# A minibinder on the helical face of a DUF1492 protein

The target was a DUF1492 domain-containing protein, possibly just one domain of it.

Target sequence: MTVKEFLRSVREQDRLLRAYEQELEDLRRRAYNISSPKLGDKIQSNHLATLDEIVDKLDSQIEKVNAAWDELIDKRDQAKALIDSVDDKSGRCVLYRYYILIQTWEQIAVDMNYTIRWVYKLHGRSLQILEKEFTKIHYNSL

The site was mostly helical and rich in acids, including Asp14, Glu21, Glu25, Asp56, Asp59, Glu63 and Asp70. Among them lay Arg28, the nonpolar Val55, Leu58 and Ile62, and a patch formed by Trp69 and Ile73.

Starting binder, 84 residues: MFLEKAKKEILEVVNEFKKKGKPEKALVFIEYDEDGEKYIIEIVIKRKGGKIILKIGFRSDSDSIEKYEEFKKFVKEIQKIVNQ

Predicted starting complex, target first:
């Protein structure tokens, strides 16, 4: 896995997490209203067969969301360590905004007061620096 | 903060579930509004082999890694109390 492929995977993991969270929200809406903290009104007895199916789906989806968070945190920690090794502050900032903060190129250009073309150039140069430094290092996805 | 308040309510929910002996599964949503931000805790409670199995989910209006890490520690604490 190249450095560029690894950094792209951080953005991909963030998108996956957001999709899983959206599905969890949809399942929650199907199950019940957002409820008060009192328990008694939410426990059902012998009519849980259909509810069991939704409970099992929510159980599974909560697990998927939590696992996706754990993966994102791990990937972000590794990505931050890589990006922090870039000596050029402007290039480091572009990498951080794009891969950690998940900003668009347009937003990065606005926030840094650069042209979008200059942002692309900083990105490309900074990746080349990282690829050169880390050609002998292998990153495994978990 | 709201996690301490949530801890009390979750433990009350679990204790009521234990006392009733039915149903075999429960789904509970707890909502908090703190400083203009909504928090939702999703709780799935099951009975298995005389034990209580909890799955706890967390949502807020503004998700962050810091909130999720705090939530993970909170869930571990709850799991420890519930099963011992």

The binder met this surface with three strands, a loop and its second helix. Each round made one or more swaps in the parent sequence, the best binder up to that point, and was compared with it. All structures and effects described here were predicted, and none was measured.

## The second strand and the flanking helices

Round 1 made E42D, and predicted affinity increased. On the binder's second strand, Glu42 had rested against target Arg28 and formed a salt bridge with it. The shorter Asp42 kept the bridge and touched target Ile62, while the binder shifted and its Phe29 reached target Leu58. Holding the charge on a shorter arm may have let the sheet sit more snugly. Asp42 was carried forward.

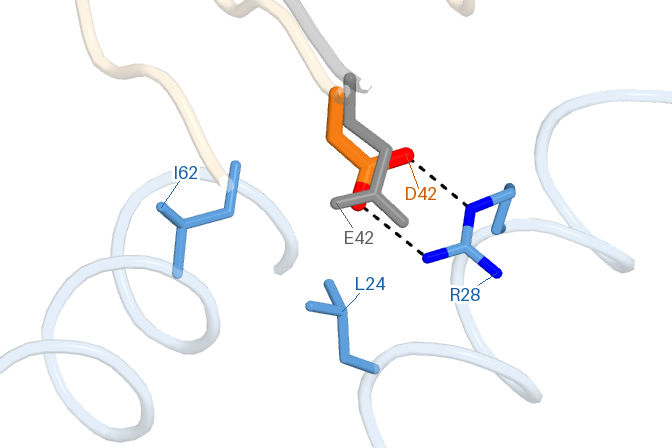
E42D with target Leu24, Arg28 and Ile62; in the close-ups, old side chains are gray, new ones orange and target residues blue. Each close-up shows one of several predicted models, with close polar atoms joined by dashes; only those that persist from model to model count as bonds in the text.

Round 2 tried V13I, which left computed binding about level. Neither side chain at this position in the binder's first helix made lasting contact with the target, and the swap was not kept.

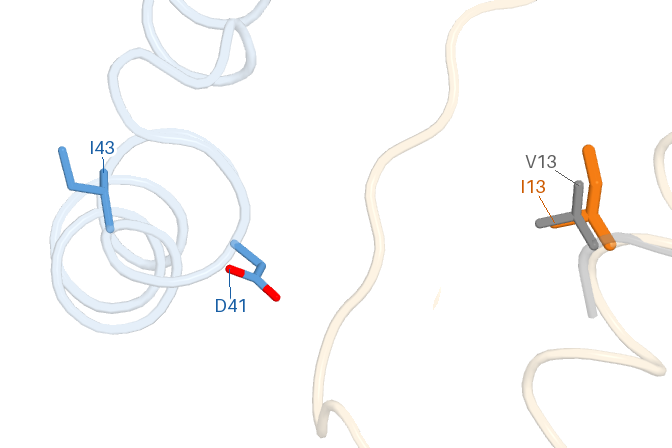
V13I with target Asp41 and Ile43.

Round 3 combined I53V, D63R and I65V, with little change in predicted affinity. In the binder loop, Asp63 had sat near the like charge of target Glu21. Arg63 formed salt bridges with Glu21 and target Asp14, but approached the positive target Arg18. Binder Val65 kept Ile65's contact with target Ile73 and lost the one with Arg76, while position 53 stayed out of contact. The pose moved, and gains and losses may have cancelled. The parent sequence stood.

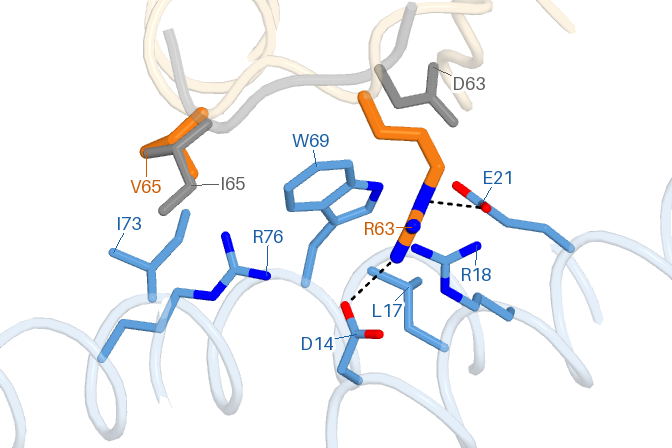
D63R and I65V with target Asp14, Arg18, Glu21, Trp69, Ile73 and Arg76.

## The first strand and its neighbours

In round 4, A26Y gave a far poorer predicted binder, with no reliable placement on the target. Binder Ala26 had made no regular target contact. Side chains alternate sides along a strand, and its neighbours Lys25 and Leu27 both faced the target, so a tyrosine here may have crowded the binder's own interior. It was discarded.

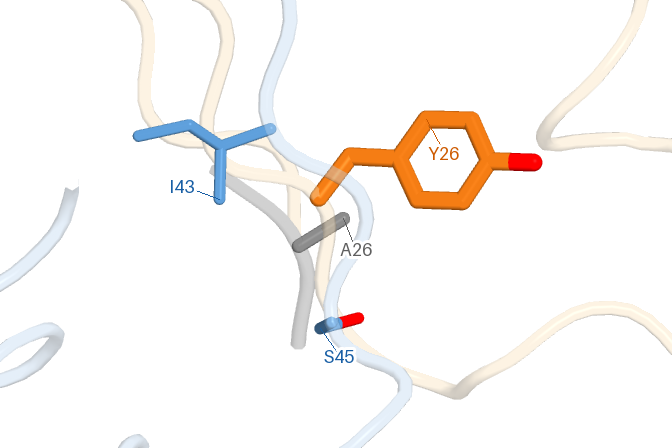
A26Y with target Ile43 and Ser45.

Round 5 introduced E24K, and predicted affinity stayed about the same. The binder moved, but neither charge at this loop position engaged the target consistently. Glu24 remained.

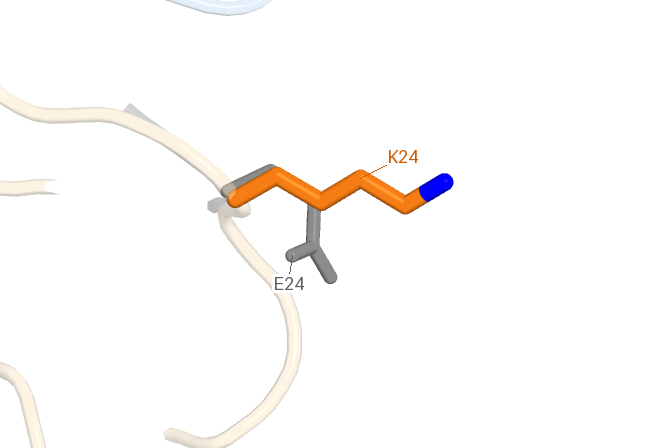
E24K, with no target residue near enough to be drawn.

With E12Q, L27F and I65V in round 6, computed binding went down sharply, and the pose became uncertain. Binder Glu12 had paired with target Lys42, Leu27 had lain against target Val55 and Leu58, and Ile65 against target Ile73 and Arg76. The set removed a charge, enlarged one nonpolar side chain and trimmed another. No single swap could be blamed, and none was kept.

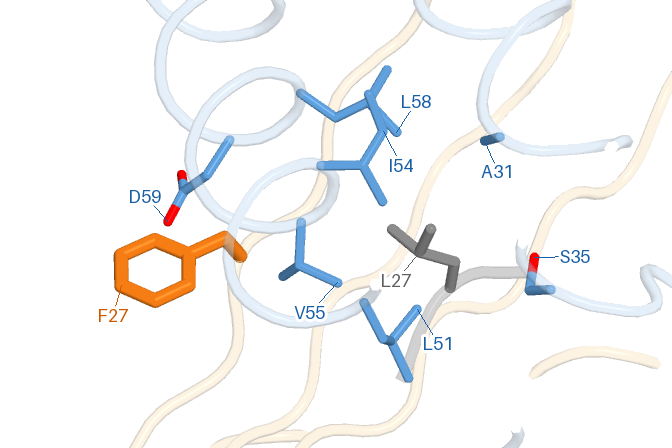
L27F, overlaid on the parent's pose, with target Val55, Leu58 and Asp59.

Round 7 brought P23A, F29L and R59L, which together were expected to reduce affinity greatly. No dependable complex emerged. Binder Phe29 had covered target Arg28, Ala31, Tyr32 and Leu58, and binder Arg59 had bridged to target Glu25, whereas Pro23 had no consistent partner. Losing a ring, a charge and a loop-stiffening proline at once may have been too much. The set was dropped.

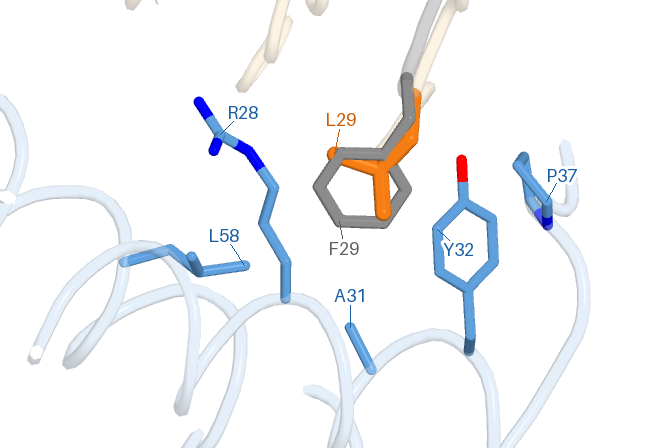
F29L with target Arg28, Ala31, Tyr32 and Leu58.

Round 8 paired A26M with V44Y, and predicted affinity was much lower, again without a trustworthy pose. Binder Val44 had fitted against target Leu58 and Asp59, where a tyrosine might lack room. Methionine also added bulk at binder position 26, as in round 4, so either swap could have been responsible. Both were set aside.

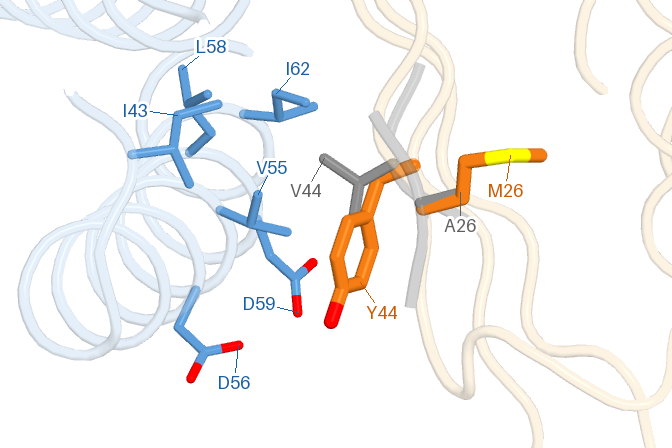
V44Y and A26M with target Ile43, Leu58, Asp59 and Ile62.

## From the sheet to the second helix

Round 9 made V13I, R59K and Y68H, and computed binding went up. On the third strand, binder Lys59 touched target Glu21 in place of Arg59's salt bridge to Glu25. On the second helix, His68 stayed against target Trp69 but gave up Tyr68's contact with Ile73 and its hydrogen bond to the backbone of target Asn66. These contacts did not explain the gain. V13I, still out of contact, had been neutral alone, which pointed toward the other swaps without separating them. All three entered the parent sequence.

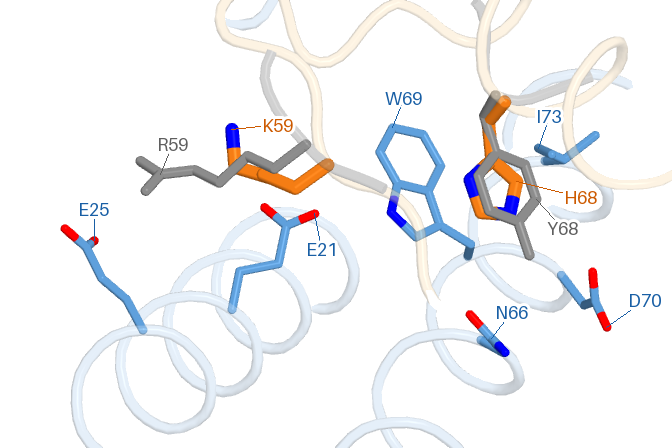
Y68H and R59K with target Glu21, Glu25, Asn66, Trp69 and Ile73.

Round 10 tested K38L with I65V, and predicted affinity decreased steeply, leaving the pose in doubt. Binder Ile65 had touched target Trp69, Ile73 and Arg76, while Lys38 had no regular partner. Valine at 65 had been tolerated in round 3, so suspicion fell on Leu38 or the combination, though the contacts offered no clear reason. Neither swap was retained.

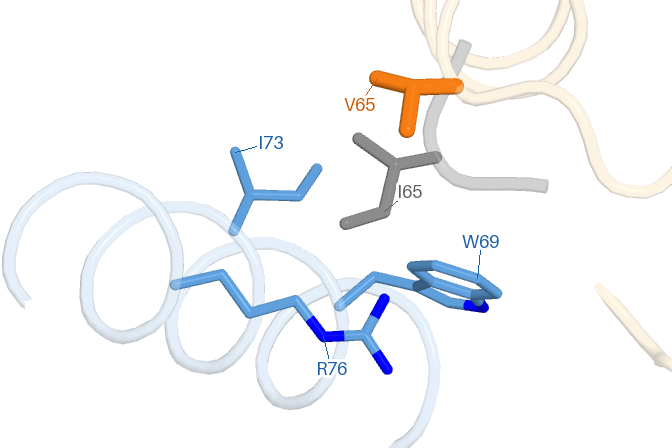
I65V, overlaid on the parent's pose, with target Trp69, Ile73 and Arg76.

The swaps of round 11, D42L, I56L and I65A, produced a much poorer predicted binder that could not be placed reliably. Leucine could not replace binder Asp42's salt bridge to target Arg28, and alanine offered little surface for the target's Trp69 and Ile73 patch. Binder Ile56 had bonded to target Asn66 through its backbone, which leucine could also do. The first and last swaps therefore seemed likelier causes. The parent sequence was unchanged.

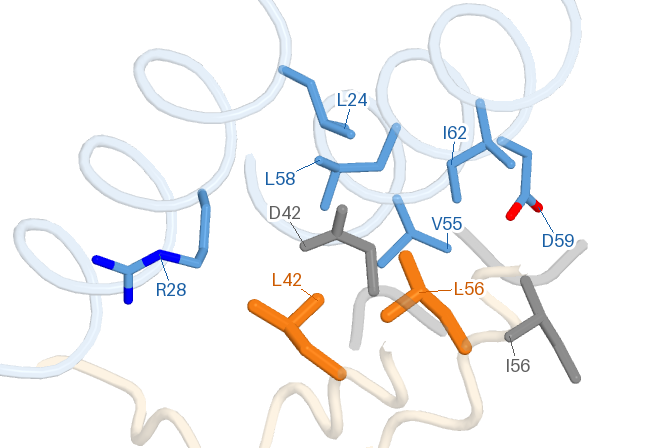
D42L and I56L with target Leu24, Arg28, Leu58 and Ile62.

In round 12 came L27F, D42G and K59Y, and computed binding fell a long way, with no credible pose. The binder again lost its acid facing target Arg28, this time to glycine, which tends to destabilize strands. Rings also replaced binder Leu27, beside target Val55 and Leu58, and Lys59, beside target Glu21. Any of these might have disturbed the fit, and all were rejected.

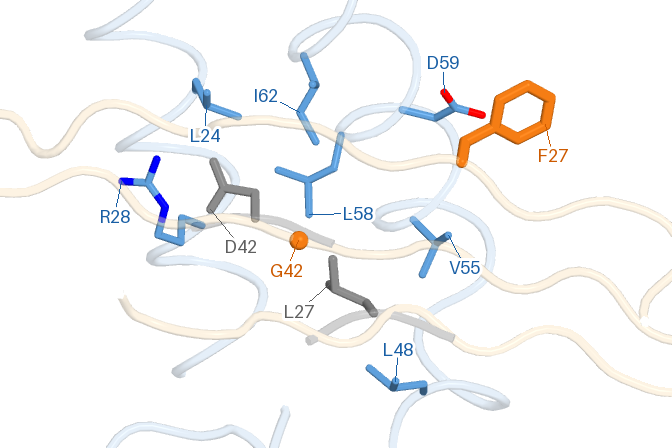
L27F and D42G, overlaid on the parent's pose, with target Arg28, Val55, Leu58 and Ile62.

Round 13 returned to D63R and I65V, and predicted affinity was higher. Binder Arg63 again turned a repulsion into salt bridges with target Asp14 and Glu21, touching Trp69 and tolerating nearby Arg18. Val65 left target Trp69 but held Ile73 and Arg76, and binder Lys59 let go of Glu21. The charge reversal was the more plausible source of the gain, though it was never tested alone. The difference from round 3 could have come from omitting I53V or from the newer parent. Both swaps were carried forward.

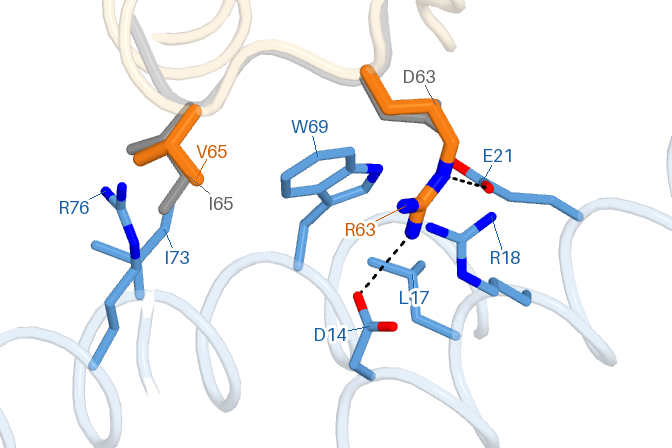
D63R and I65V with target Asp14, Arg18, Glu21, Trp69, Ile73 and Arg76.

## Around target Arg28 and Ile62

Round 14 tried I40K, which was expected to reduce affinity. Binder Ile40 had leaned on target Arg28. Lysine gained a salt bridge to target Glu25, but replaced that packing with a positive charge near the arginine, and binder Lys25 lost its bridge to target Asp52. The new ion pair apparently did not cover these costs, so Ile40 stayed.

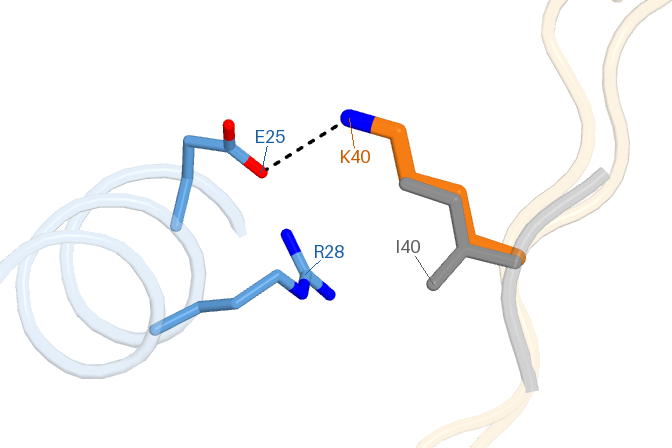
I40K with target Glu25 and Arg28.

Round 15 grouped F29L, K51E and E69L, and computed binding hardly moved. In a shifted pose, binder Leu29 kept target Arg28, lost Ala31, Tyr32 and Leu58, and formed a backbone hydrogen bond with target Asn46. Binder Leu69 still touched target Ile73, without Glu69's repulsion from target Asp77, and position 51 remained out of contact. The gains may have offset the lost ring, but the set was not adopted.

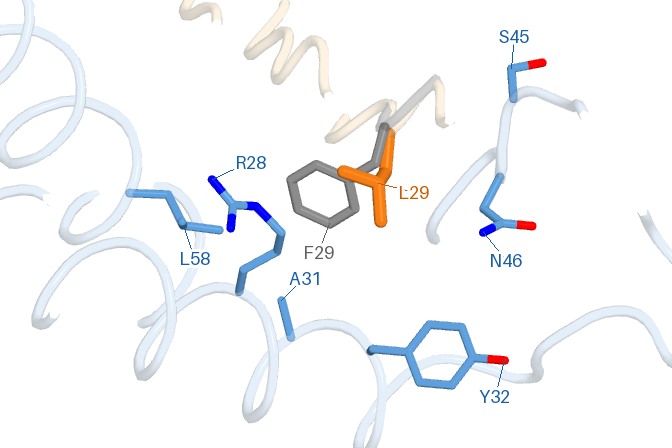
F29L with target Arg28, Ala31, Tyr32, Asn46 and Leu58.

When round 16 made F29D alone, predicted affinity decreased. Binder Asp29 formed a salt bridge with target Arg28 but left Ala31, Tyr32 and Leu58. As the pose shifted, binder Leu27 came off target Val55, and binder Lys46 parted from target Asp56. Nonpolar coverage seemed worth more here than another charge pair, and Phe29 was retained.

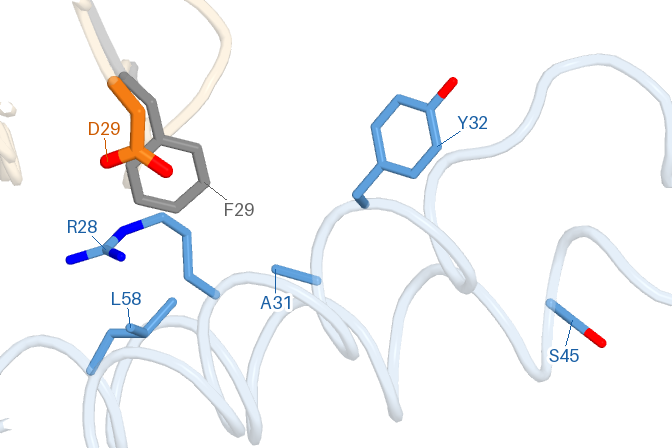
F29D with target Arg28, Ala31, Tyr32 and Leu58.

Round 17 made I56L by itself, giving a better predicted binder. This third-strand position met the target only through its backbone hydrogen bond to Asn66, both before and after. Nearby, binder Lys55 gained a hydrogen bond to the backbone of target Asp59, and binder Lys59 settled against target Arg28. The effect was probably indirect, perhaps a repacking beneath the strand, and it suggested that the other swaps had caused the fall in round 11. Leu56 joined the parent sequence.

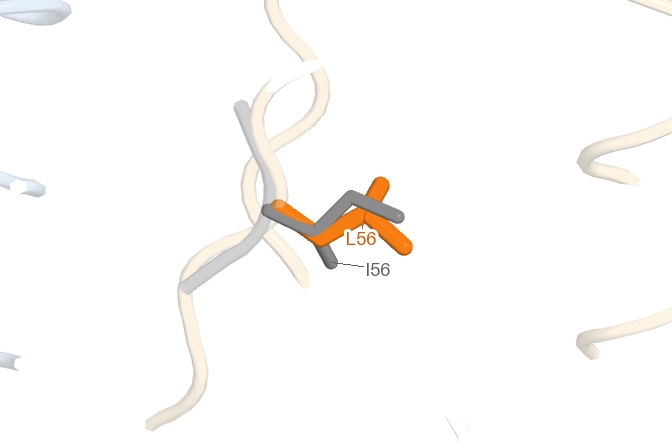
I56L, with no target residue near enough to be drawn.

For round 18, with E24K, Y39H and G57A, computed binding went down. Binder positions 24 and 39 had no lasting target contact. Gly57 had only grazed target Ile62 and Asn66, whereas Ala57 pressed on Ile62. Some contacts appeared elsewhere, but binder Asp42 left Ile62, Lys46 lost its bridge to target Asp56, and Lys55 lost its new hydrogen bond. The added methyl may have propped the sheet away, although it was not tested alone. The swaps were dropped.

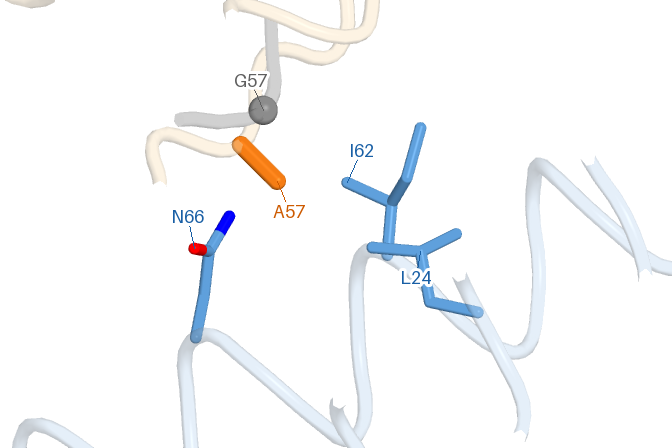
G57A with target Leu24, Ile62 and Asn66.

Round 19 applied F29V, K55G and K59N, and predicted affinity was far lower. The pose moved, and binder Val29 kept target Arg28 but lost Ala31 and Leu58. Glycine erased binder Lys55's salt bridges to target Asp59 and Glu63, along with its packing on Ile62. A hydrogen bond from binder Asn59 to Arg28 apparently could not make up for these combined losses, and the parent sequence stood.

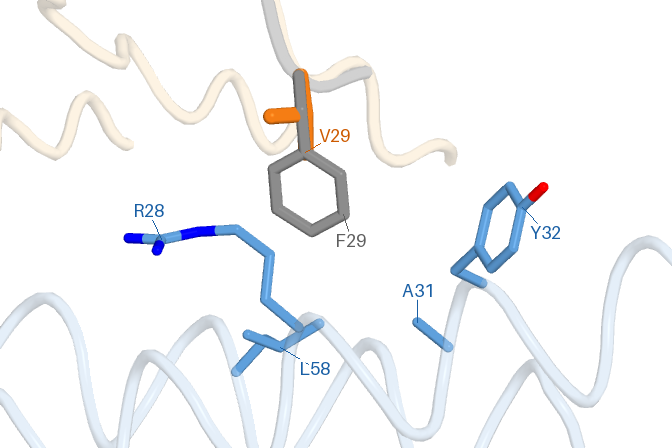
F29V with target Arg28, Ala31, Tyr32 and Leu58.

## The whole interface

The best design was the one from round 17, carrying V13I, E42D, I56L, R59K, D63R, I65V and Y68H. Its predicted affinity was much higher than the starting binder's, and its interface was modelled with confidence.

Final sequence: MFLEKAKKEILEIVNEFKKKGKPEKALVFIEYDEDGEKYIIDIVIKRKGGKIILKLGFKSDSRSVEKHEEFKKFVKEIQKIVNQ

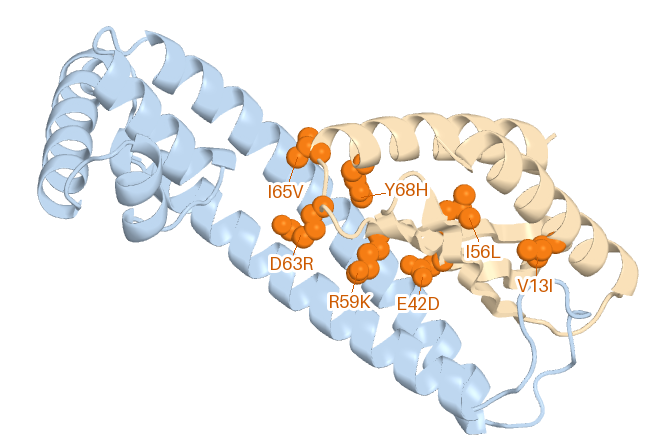
The final complex, with the target in pale blue, the binder in pale orange and side chains that differ from the start as orange spheres.

The predictions favored a binder that surrounded target Arg28 with a short acid at position 42 and nonpolar side chains at 29 and 40. The binder's Leu27 and Phe29 covered the strip formed by target Ala31, Val55 and Leu58. Its Lys25, Lys46 and Lys55 answered the target acids Asp52, Asp56, Asp59 and Glu63, while Arg63 served target Asp14 and Glu21. On the second helix, moderately sized Val65 and His68 met the target's Trp69 and Ile73 patch, and Lys72 paired with target Asp70. Leucine was preferred to isoleucine at binder position 56, which touched the target only through its backbone.

The predictions disfavored bulk at binder position 26, a positive charge at 40 and an acid at 29; the last two each added a salt bridge yet lowered computed binding. With less certainty, because these swaps came in groups, they also argued against rings at 27 and 44, enlarging Gly57, and removing the charge at 42 or 55.